Substitutions in a nanobody against a GntR family regulator

The target is a GntR family transcriptional regulator from Streptosporangiaceae, possibly a single domain of it: MGTPLIPRRTPLYQEIANGIIEEIRRGAIKVNRRIPSEKTLMQRYGVSKLTARHAVAFLRERGWVFTVPYRGTYVNQPEKWPEENRGS

The binder is a nanobody (VHH) of 124 residues, starting from this sequence: DVQLVESGGGLVQPGGSLRLSCAYSGSTSSISVVDWYRQAPGKERELVAGIIFGPEGYADSTNYADSVKGRFTISRDSAKNTVYLQMNSLKPEDTAVYYCNAADSVGDDEYEYWGQGTQVTVSS

In silico complex, binder last:
Amino acid sequence: MGTPLIPRRTPLYQEIANGIIEEIRRGAIKVNRRIPSEKTLMQRYGVSKLTARHAVAFLRERGWVFTVPYRGTYVNQPEKWPEENRGS
Amino acid sequence: DVQLVESGGGLVQPGGSLRLSCAYSGSTSSISVVDWYRQAPGKERELVAGIIFGPEGYADSTNYADSVKGRFTISRDSAKNTVYLQMNSLKPEDTAVYYCNAADSVGDDEYEYWGQGTQVTVSS
Repeated sequence: MGTPLIPRRTPLYQEIANGIIEEIRRGAIKVNRRIPSEKTLMQRYGVSKLTARHAVAFLRERGWVFTVPYRGTYVNQPEKWPEENRGS
Repeated sequence: DVQLVESGGGLVQPGGSLRLSCAYSGSTSSISVVDWYRQAPGKERELVAGIIFGPEGYADSTNYADSVKGRFTISRDSAKNTVYLQMNSLKPEDTAVYYCNAADSVGDDEYEYWGQGTQVTVSS
């Protein structure tokens, strides 16, 4: 893969976030359940802490997840998800 | 293992109130999430309310389905190992079997437990 194509199409942090979004949509990660930790994301995808943190921030900013201090990051209720991704 | 026992269900008129209890027992020290689900006949089970236990010194995090916001309140009494669902202003559409569901976190793993359910019927 040419290195420049990733930045112009889908940044790596967004690819990670999109994978988590798919798990949420198909019910593999249920509402009020933890997404993988930043450490787990680093290990799973072979990425830096900054990239894993960016993926989580992307999810949080768009309403997919929320963070509970010292517990982790959890899937939000579907009413908080981006409108095009809410169950009909 | 963890066992969950729901209680408090029954028959109530529209506008009435019930308080459901979910008592958890067994190896409960790592339980961190308790949710209430409900299932009406012919429908899929749906999340009603959830509580994520805050660590010592921190508040719990609660959330609710839009259909019950302002009417239902989830809370816990950690000394009694019990989570409550206070249901006010009940409507016929709240009729369902209500289940409690708990998550027990060990390291990066989560284990899930379900109760057997308690029937709530709202009928005039």

The site centers on the target's Val31, Asn32, Arg33 and Arg34, which lie in a loop, and on a neighboring surface where the strand residues Phe66, Val68, Arg71 and Tyr74 flank Pro69 and Tyr70. Gln77 and Glu79 also take part. The nanobody approaches with all three CDR loops and part of its framework. Residues are numbered sequentially along each chain, without an antibody numbering scheme.

All structures and binding outcomes here are computed, and none comes from a measurement. Each variant is compared with the parent sequence, the best design up to that point, and a variant with a predicted gain becomes the new parent.

Variant 1. D35H, in CDR1, brings a large predicted loss. The binder's Asp35 hydrogen-bonds to the target's Asn32 and forms a salt bridge with Arg33, whereas the histidine variant cannot be placed reliably on the target. Histidine is bulkier and lacks the negative charge, so it probably cannot stand in for the carboxylate. Asp35 stays.

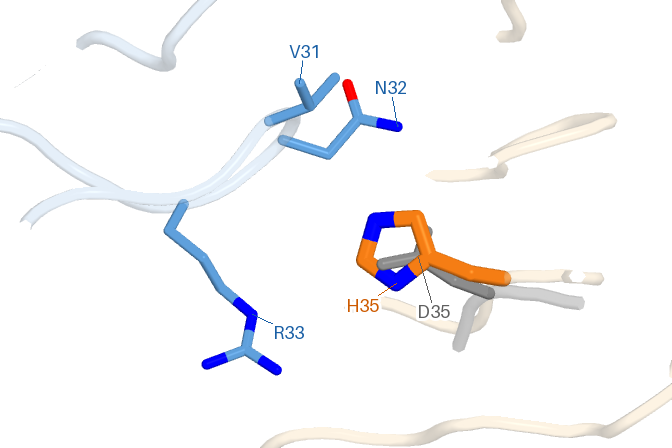
D35H beside the target's Val31, Asn32 and Arg33, with the old side chain in gray, the new one in orange and target residues in blue. Each close-up shows one of several predicted models, with close polar atoms joined by dashes; some don't hold up in repeat predictions, and the text doesn't count them.

Variant 2. G54P, in CDR2, gives a predicted loss. The binder's Gly54 only grazes the target's Arg71, and proline comes near Val68 and Pro69 as well without making a firm contact. The contacts do not explain the loss, though proline may forbid a backbone shape that glycine allows. The substitution is dropped.

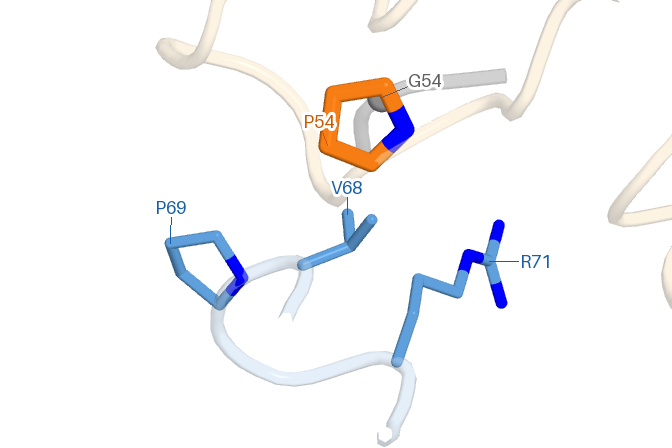
G54P with the target's Val68, Pro69 and Arg71.

Variant 3. S30G, in CDR1, leaves predicted binding essentially unchanged. Neither serine nor glycine keeps a lasting contact with the target, so the hydroxyl appears to contribute little. The parent sequence keeps Ser30.

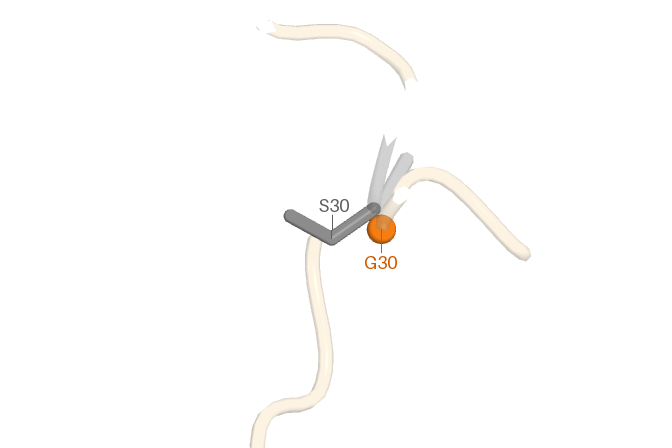
S30G, with no target residue near enough to draw.

Variant 4. G107L, in CDR3, makes no appreciable difference to predicted binding. The backbone of the binder's Gly107 hydrogen-bonds to the target's Arg34, and leucine gives up that bond without finding another partner. Elsewhere, the binder's Glu110 gains a salt bridge with Arg33, while its Lys69 comes close to the target's similarly charged Lys80. The new bridge may offset these costs. Gly107 is retained.

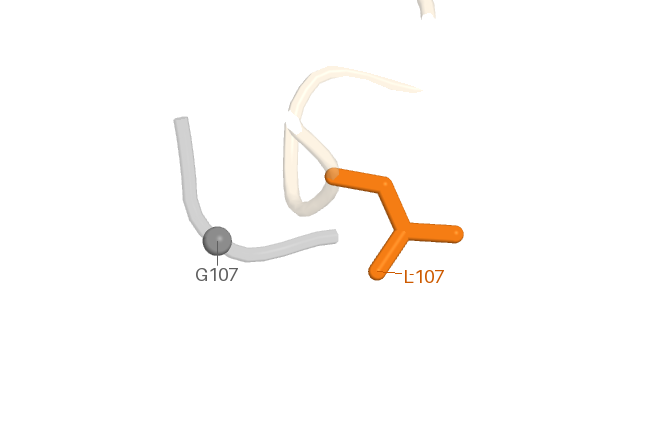
G107L, with no target residue within drawing distance.

Variant 5. With F53P, in CDR2, the result is a predicted loss. The binder's Phe53 makes a backbone hydrogen bond to the target's Arg71, which proline reduces to a glancing contact. Proline has no amide hydrogen and restricts the backbone, and either property could spoil that bond. Phe53 remains.

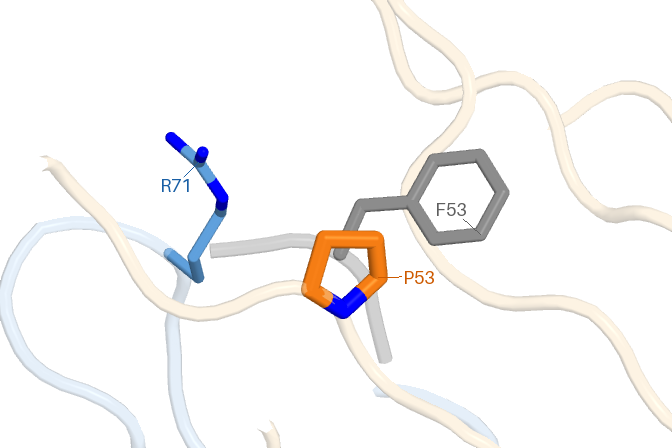
F53P next to the target's Arg71.

Variant 6. D109Y, in CDR3, is neutral for predicted binding. Aspartate and tyrosine alike only brush the target's Arg34. That such different residues fare the same suggests this side chain has little to do at the interface. The parent sequence is unchanged.

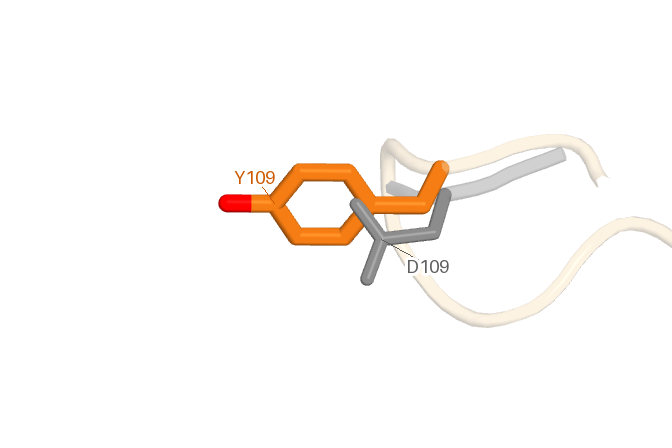
D109Y, with no target residue close enough to show.

Variant 7. P55V, in CDR2, yields a predicted gain. The binder's Pro55 rests against the target's Tyr70, and valine keeps that contact while also reaching Arg71. Its branched, nonpolar side chain plausibly suits both the aromatic ring and the aliphatic stem of the arginine, and removing proline may also let the loop settle. P55V enters the parent sequence.

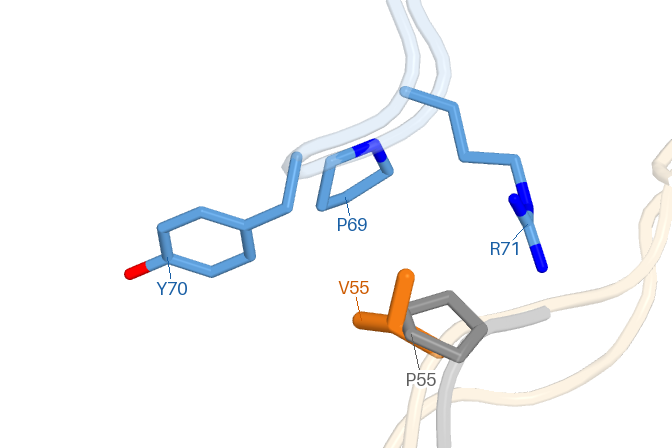
P55V with the target's Pro69, Tyr70 and Arg71.

Variant 8. G50I and V55A, both in CDR2, together cause a large predicted loss. In the parent sequence, Gly50 lies just within reach of the target's Asn32, and Val55 sits against Tyr70 and Arg71. The variant has no dependable modelled position on the target. Isoleucine may crowd Asn32 and alanine may be too short for its partners, but the two effects cannot be separated here. Both are discarded.

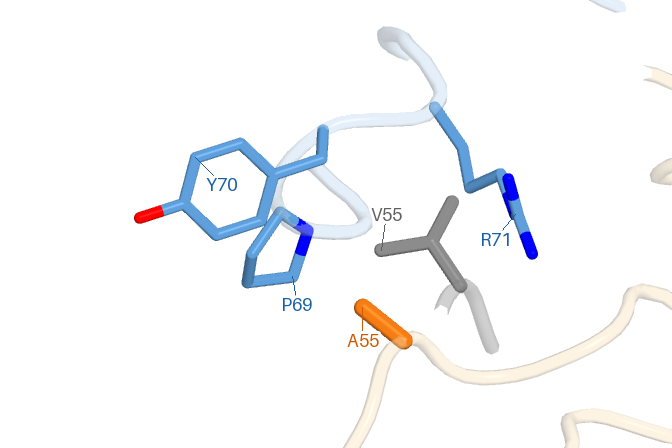
V55A with the target's Pro69, Tyr70 and Arg71.

Variant 9. Pairing V55D in CDR2 with G107A in CDR3 produces a predicted loss. The binder's Asp55 still meets the target's Tyr70 but loses Arg71, forming no salt bridge despite their opposite charges. Ala107 loses the backbone hydrogen bond to Arg34 and keeps only a faint contact. Either change could be responsible, and neither is carried forward.

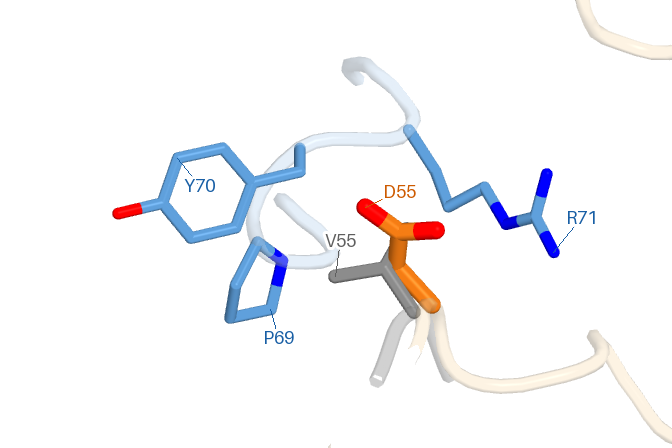
V55D near the target's Pro69, Tyr70 and Arg71.

Variant 10. G50N, in CDR2, leads to a large predicted loss. Asparagine presses against the target's Asn32, which glycine only skims. Meanwhile the binder's Asp35 and Asn63 lose their hydrogen bonds to Asn32, and its framework residue Leu47 parts from Val31. The likely reading is that glycine leaves room for Asn32 and a side chain pushes it away from its partners. Crowding would fit the earlier variant with isoleucine here too. Gly50 stays.

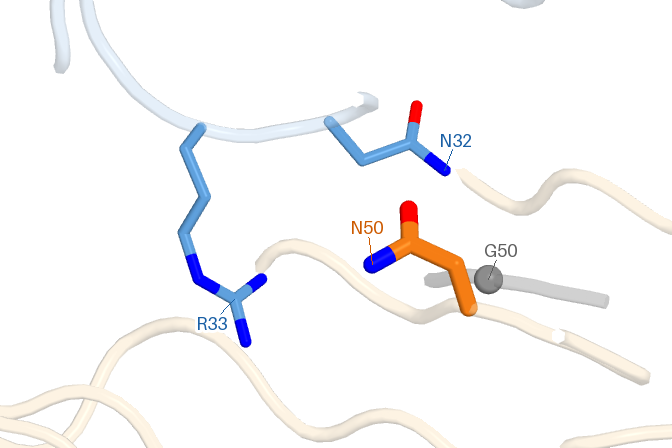
G50N with the target's Asn32 and Arg33.

Variant 11. S32T, in CDR1, shows neither a predicted gain nor a predicted loss. Both residues lie against the target's Arg71, so the extra methyl group seems to be tolerated without adding anything useful. The binder keeps Ser32.

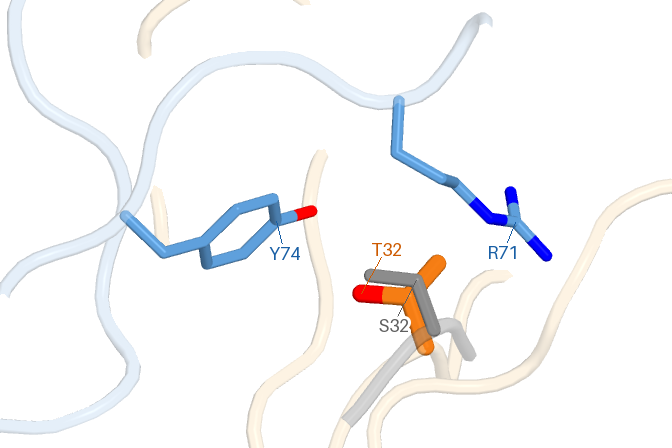
S32T with the target's Arg71 and Tyr74.

Variant 12. A predicted gain follows from E110D, in CDR3. The binder's Glu110, which paired with the target's Arg34 in the starting design, merely leans against Arg33 in the current parent. Aspartate forms a salt bridge with Arg34, and the neighboring binder residue Asp109 gains a backbone hydrogen bond to the same arginine. The charge is unchanged, so the shorter side chain probably places it better and draws the loop toward Arg34. E110D joins the parent sequence.

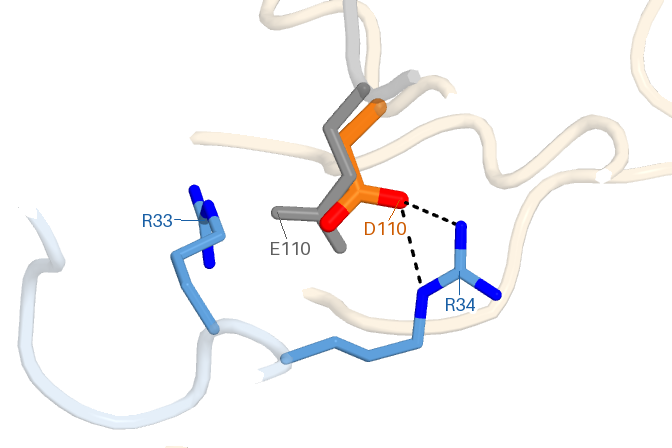
E110D with the target's Arg33 and Arg34.

Variant 13. V33K, in CDR1, incurs a large predicted loss. The binder's Val33 makes only light contact with the target's Asn32, Arg33 and Tyr74. Lysine lies against Asn32 and Tyr74 and hydrogen-bonds to the Asn32 backbone, but it also brings a positive charge close to Arg33. Although the binder's Asp108 gains a hydrogen bond to Ser37, its Asp35 loses the salt bridge with Arg33, Leu47 leaves Val31, and Asp66 loses a backbone hydrogen bond to Glu79. Repulsion and bulk apparently outweigh the new contacts, and Val33 is kept.

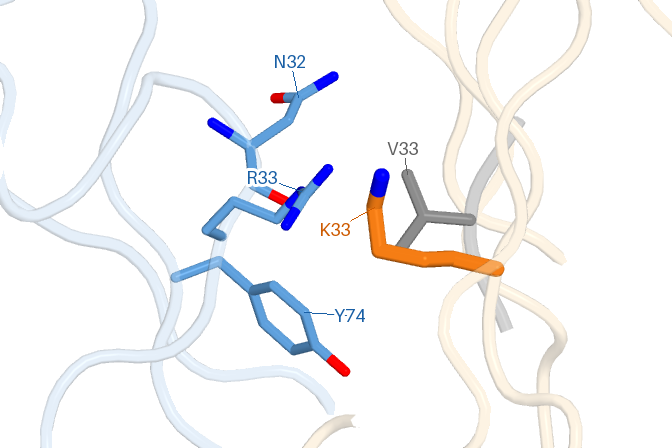
V33K among the target's Asn32, Arg33 and Tyr74.

Variant 14. G107L, now in the CDR3 that carries Asp110, gives a predicted loss. As before, leucine forfeits the backbone hydrogen bond to the target's Arg34. This time the binder's Asp109 loses its own backbone bond to Arg34 too, and no new salt bridge appears. The loop may now depend more on the shape glycine permits, which illustrates how a substitution can be neutral in one parent and costly in another. Gly107 stays.

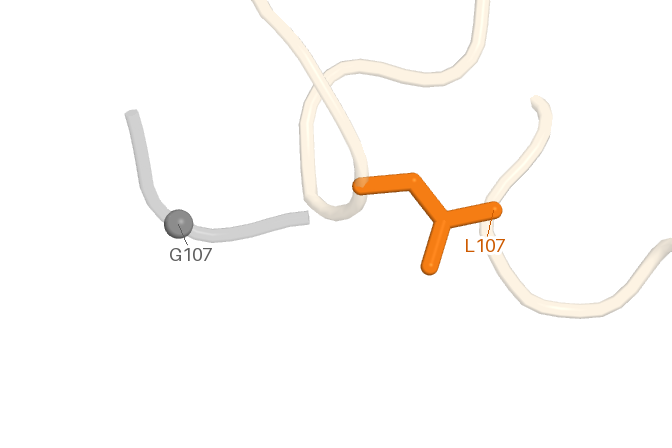
G107L, with the old binder superimposed on the new pose and no target residue near enough to draw.

Variant 15. D104A and E112D, both in CDR3, combine for a predicted gain. Position 104 has no stable target contact with either residue. The binder's Glu112 forms salt bridges with the target's Lys30 and Arg33, while Asp112 keeps only the bridge with Arg33. The binder's Asp66 also loses its backbone hydrogen bond to Glu79. These contacts do not account for the gain. Less charge crowding within an acidic loop is one possibility, but neither substitution is tested alone. Both enter the parent sequence.

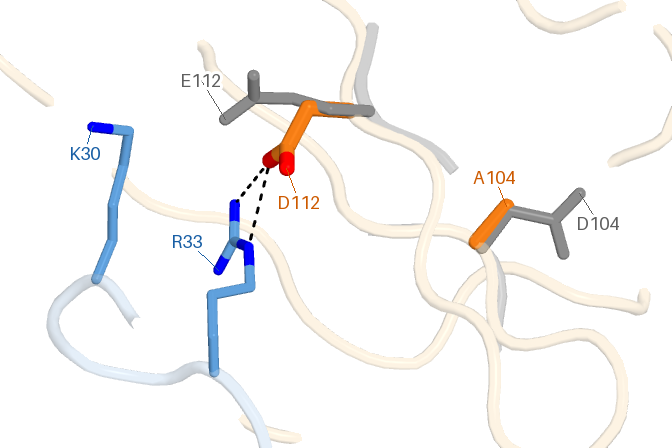
E112D and D104A, shown with the target's Lys30 and Arg33.

Variant 16. I52L, in CDR2, results in a large predicted loss. The binder's Ile52 nestles against the target's Phe66, Val68 and Tyr74. Leucine keeps the aromatic partners but trades Val68 for Asn32. The binder's Asp35 loses its hydrogen bond to Asn32, Leu47 leaves Val31, and Val55 leaves Tyr70. New links from the binder's Lys69 to Glu79 (a salt bridge) and from Asp108 to Ser37 (a hydrogen bond) do not compensate. Leucine and isoleucine are isomers, so the patch seems sensitive to where the side chain branches. Ile52 remains.

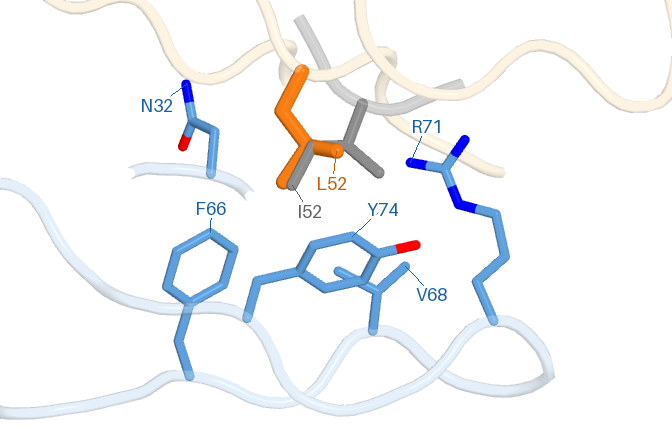
I52L with the target's Asn32, Phe66, Val68, Arg71 and Tyr74.

Variant 17. I52F in CDR2, together with A103L in CDR3, brings a large predicted loss. In the parent sequence, Ile52 fits against the target's Phe66, Val68 and Tyr74, and Ala103 rests on Arg33. With both enlarged, no trustworthy binding arrangement emerges. A poor fit of phenylalanine would agree with the leucine result at position 52, but Leu103 could equally crowd Arg33. Neither is kept.

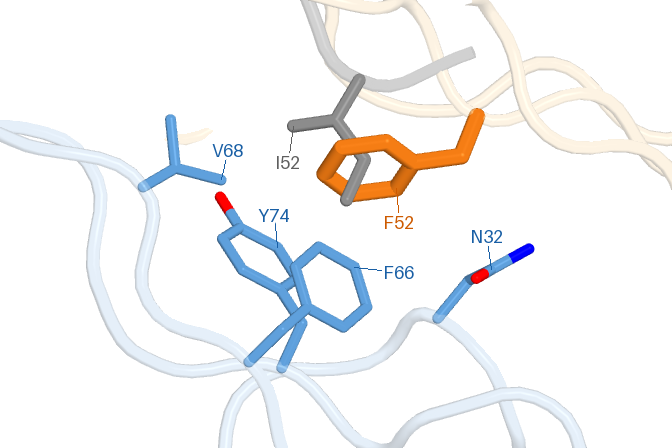
I52F with the target's Asn32, Phe66, Val68 and Tyr74.

The best design overall carries P55V, D104A, E110D and E112D. It shows a large predicted gain over the starting design, and its interface is modelled with confidence.

Final sequence: DVQLVESGGGLVQPGGSLRLSCAYSGSTSSISVVDWYRQAPGKERELVAGIIFGVEGYADSTNYADSVKGRFTISRDSAKNTVYLQMNSLKPEDTAVYYCNAAASVGDDDYDYWGQGTQVTVSS

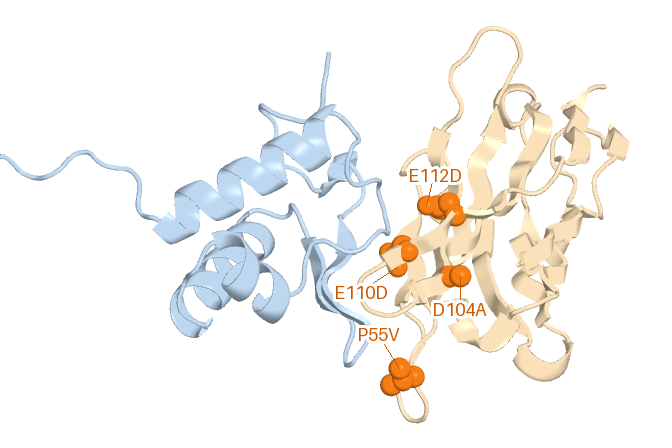
The final complex, with the target in pale blue, the binder in pale orange and the side chains that differ from the start as orange spheres.

For this target, the predictions favor well-placed acidic side chains facing Arg33 and Arg34. The binder's Asp35 and Asp112 pair with Arg33, supported by Asn101 and Ala103. Asp110 pairs with Arg34, where it does better than glutamate, alongside backbone hydrogen bonds from Gly107 and Asp109. The target's Asn32 appears to need room, which Gly50 provides, and hydrogen-bond partners, which Asp35 and Asn63 supply. Nearby, Leu47 covers Val31.

On the adjoining surface, the predictions favor nonpolar side chains of a particular shape: isoleucine at binder position 52 against Phe66, Val68 and Tyr74, and valine at 55 against Tyr70 and Arg71, with the Phe53 backbone bonded to Arg71. They disfavor proline at 53 or 54, added bulk at 50, leucine at 52, lysine at 33, histidine at 35, and leucine at 107 once Asp110 is present. Positions 30, 32 and 109 tolerate the substitutions tried. A new contact is unlikely to bring a predicted gain if it disturbs the network around the target's Asn32 and Arg33.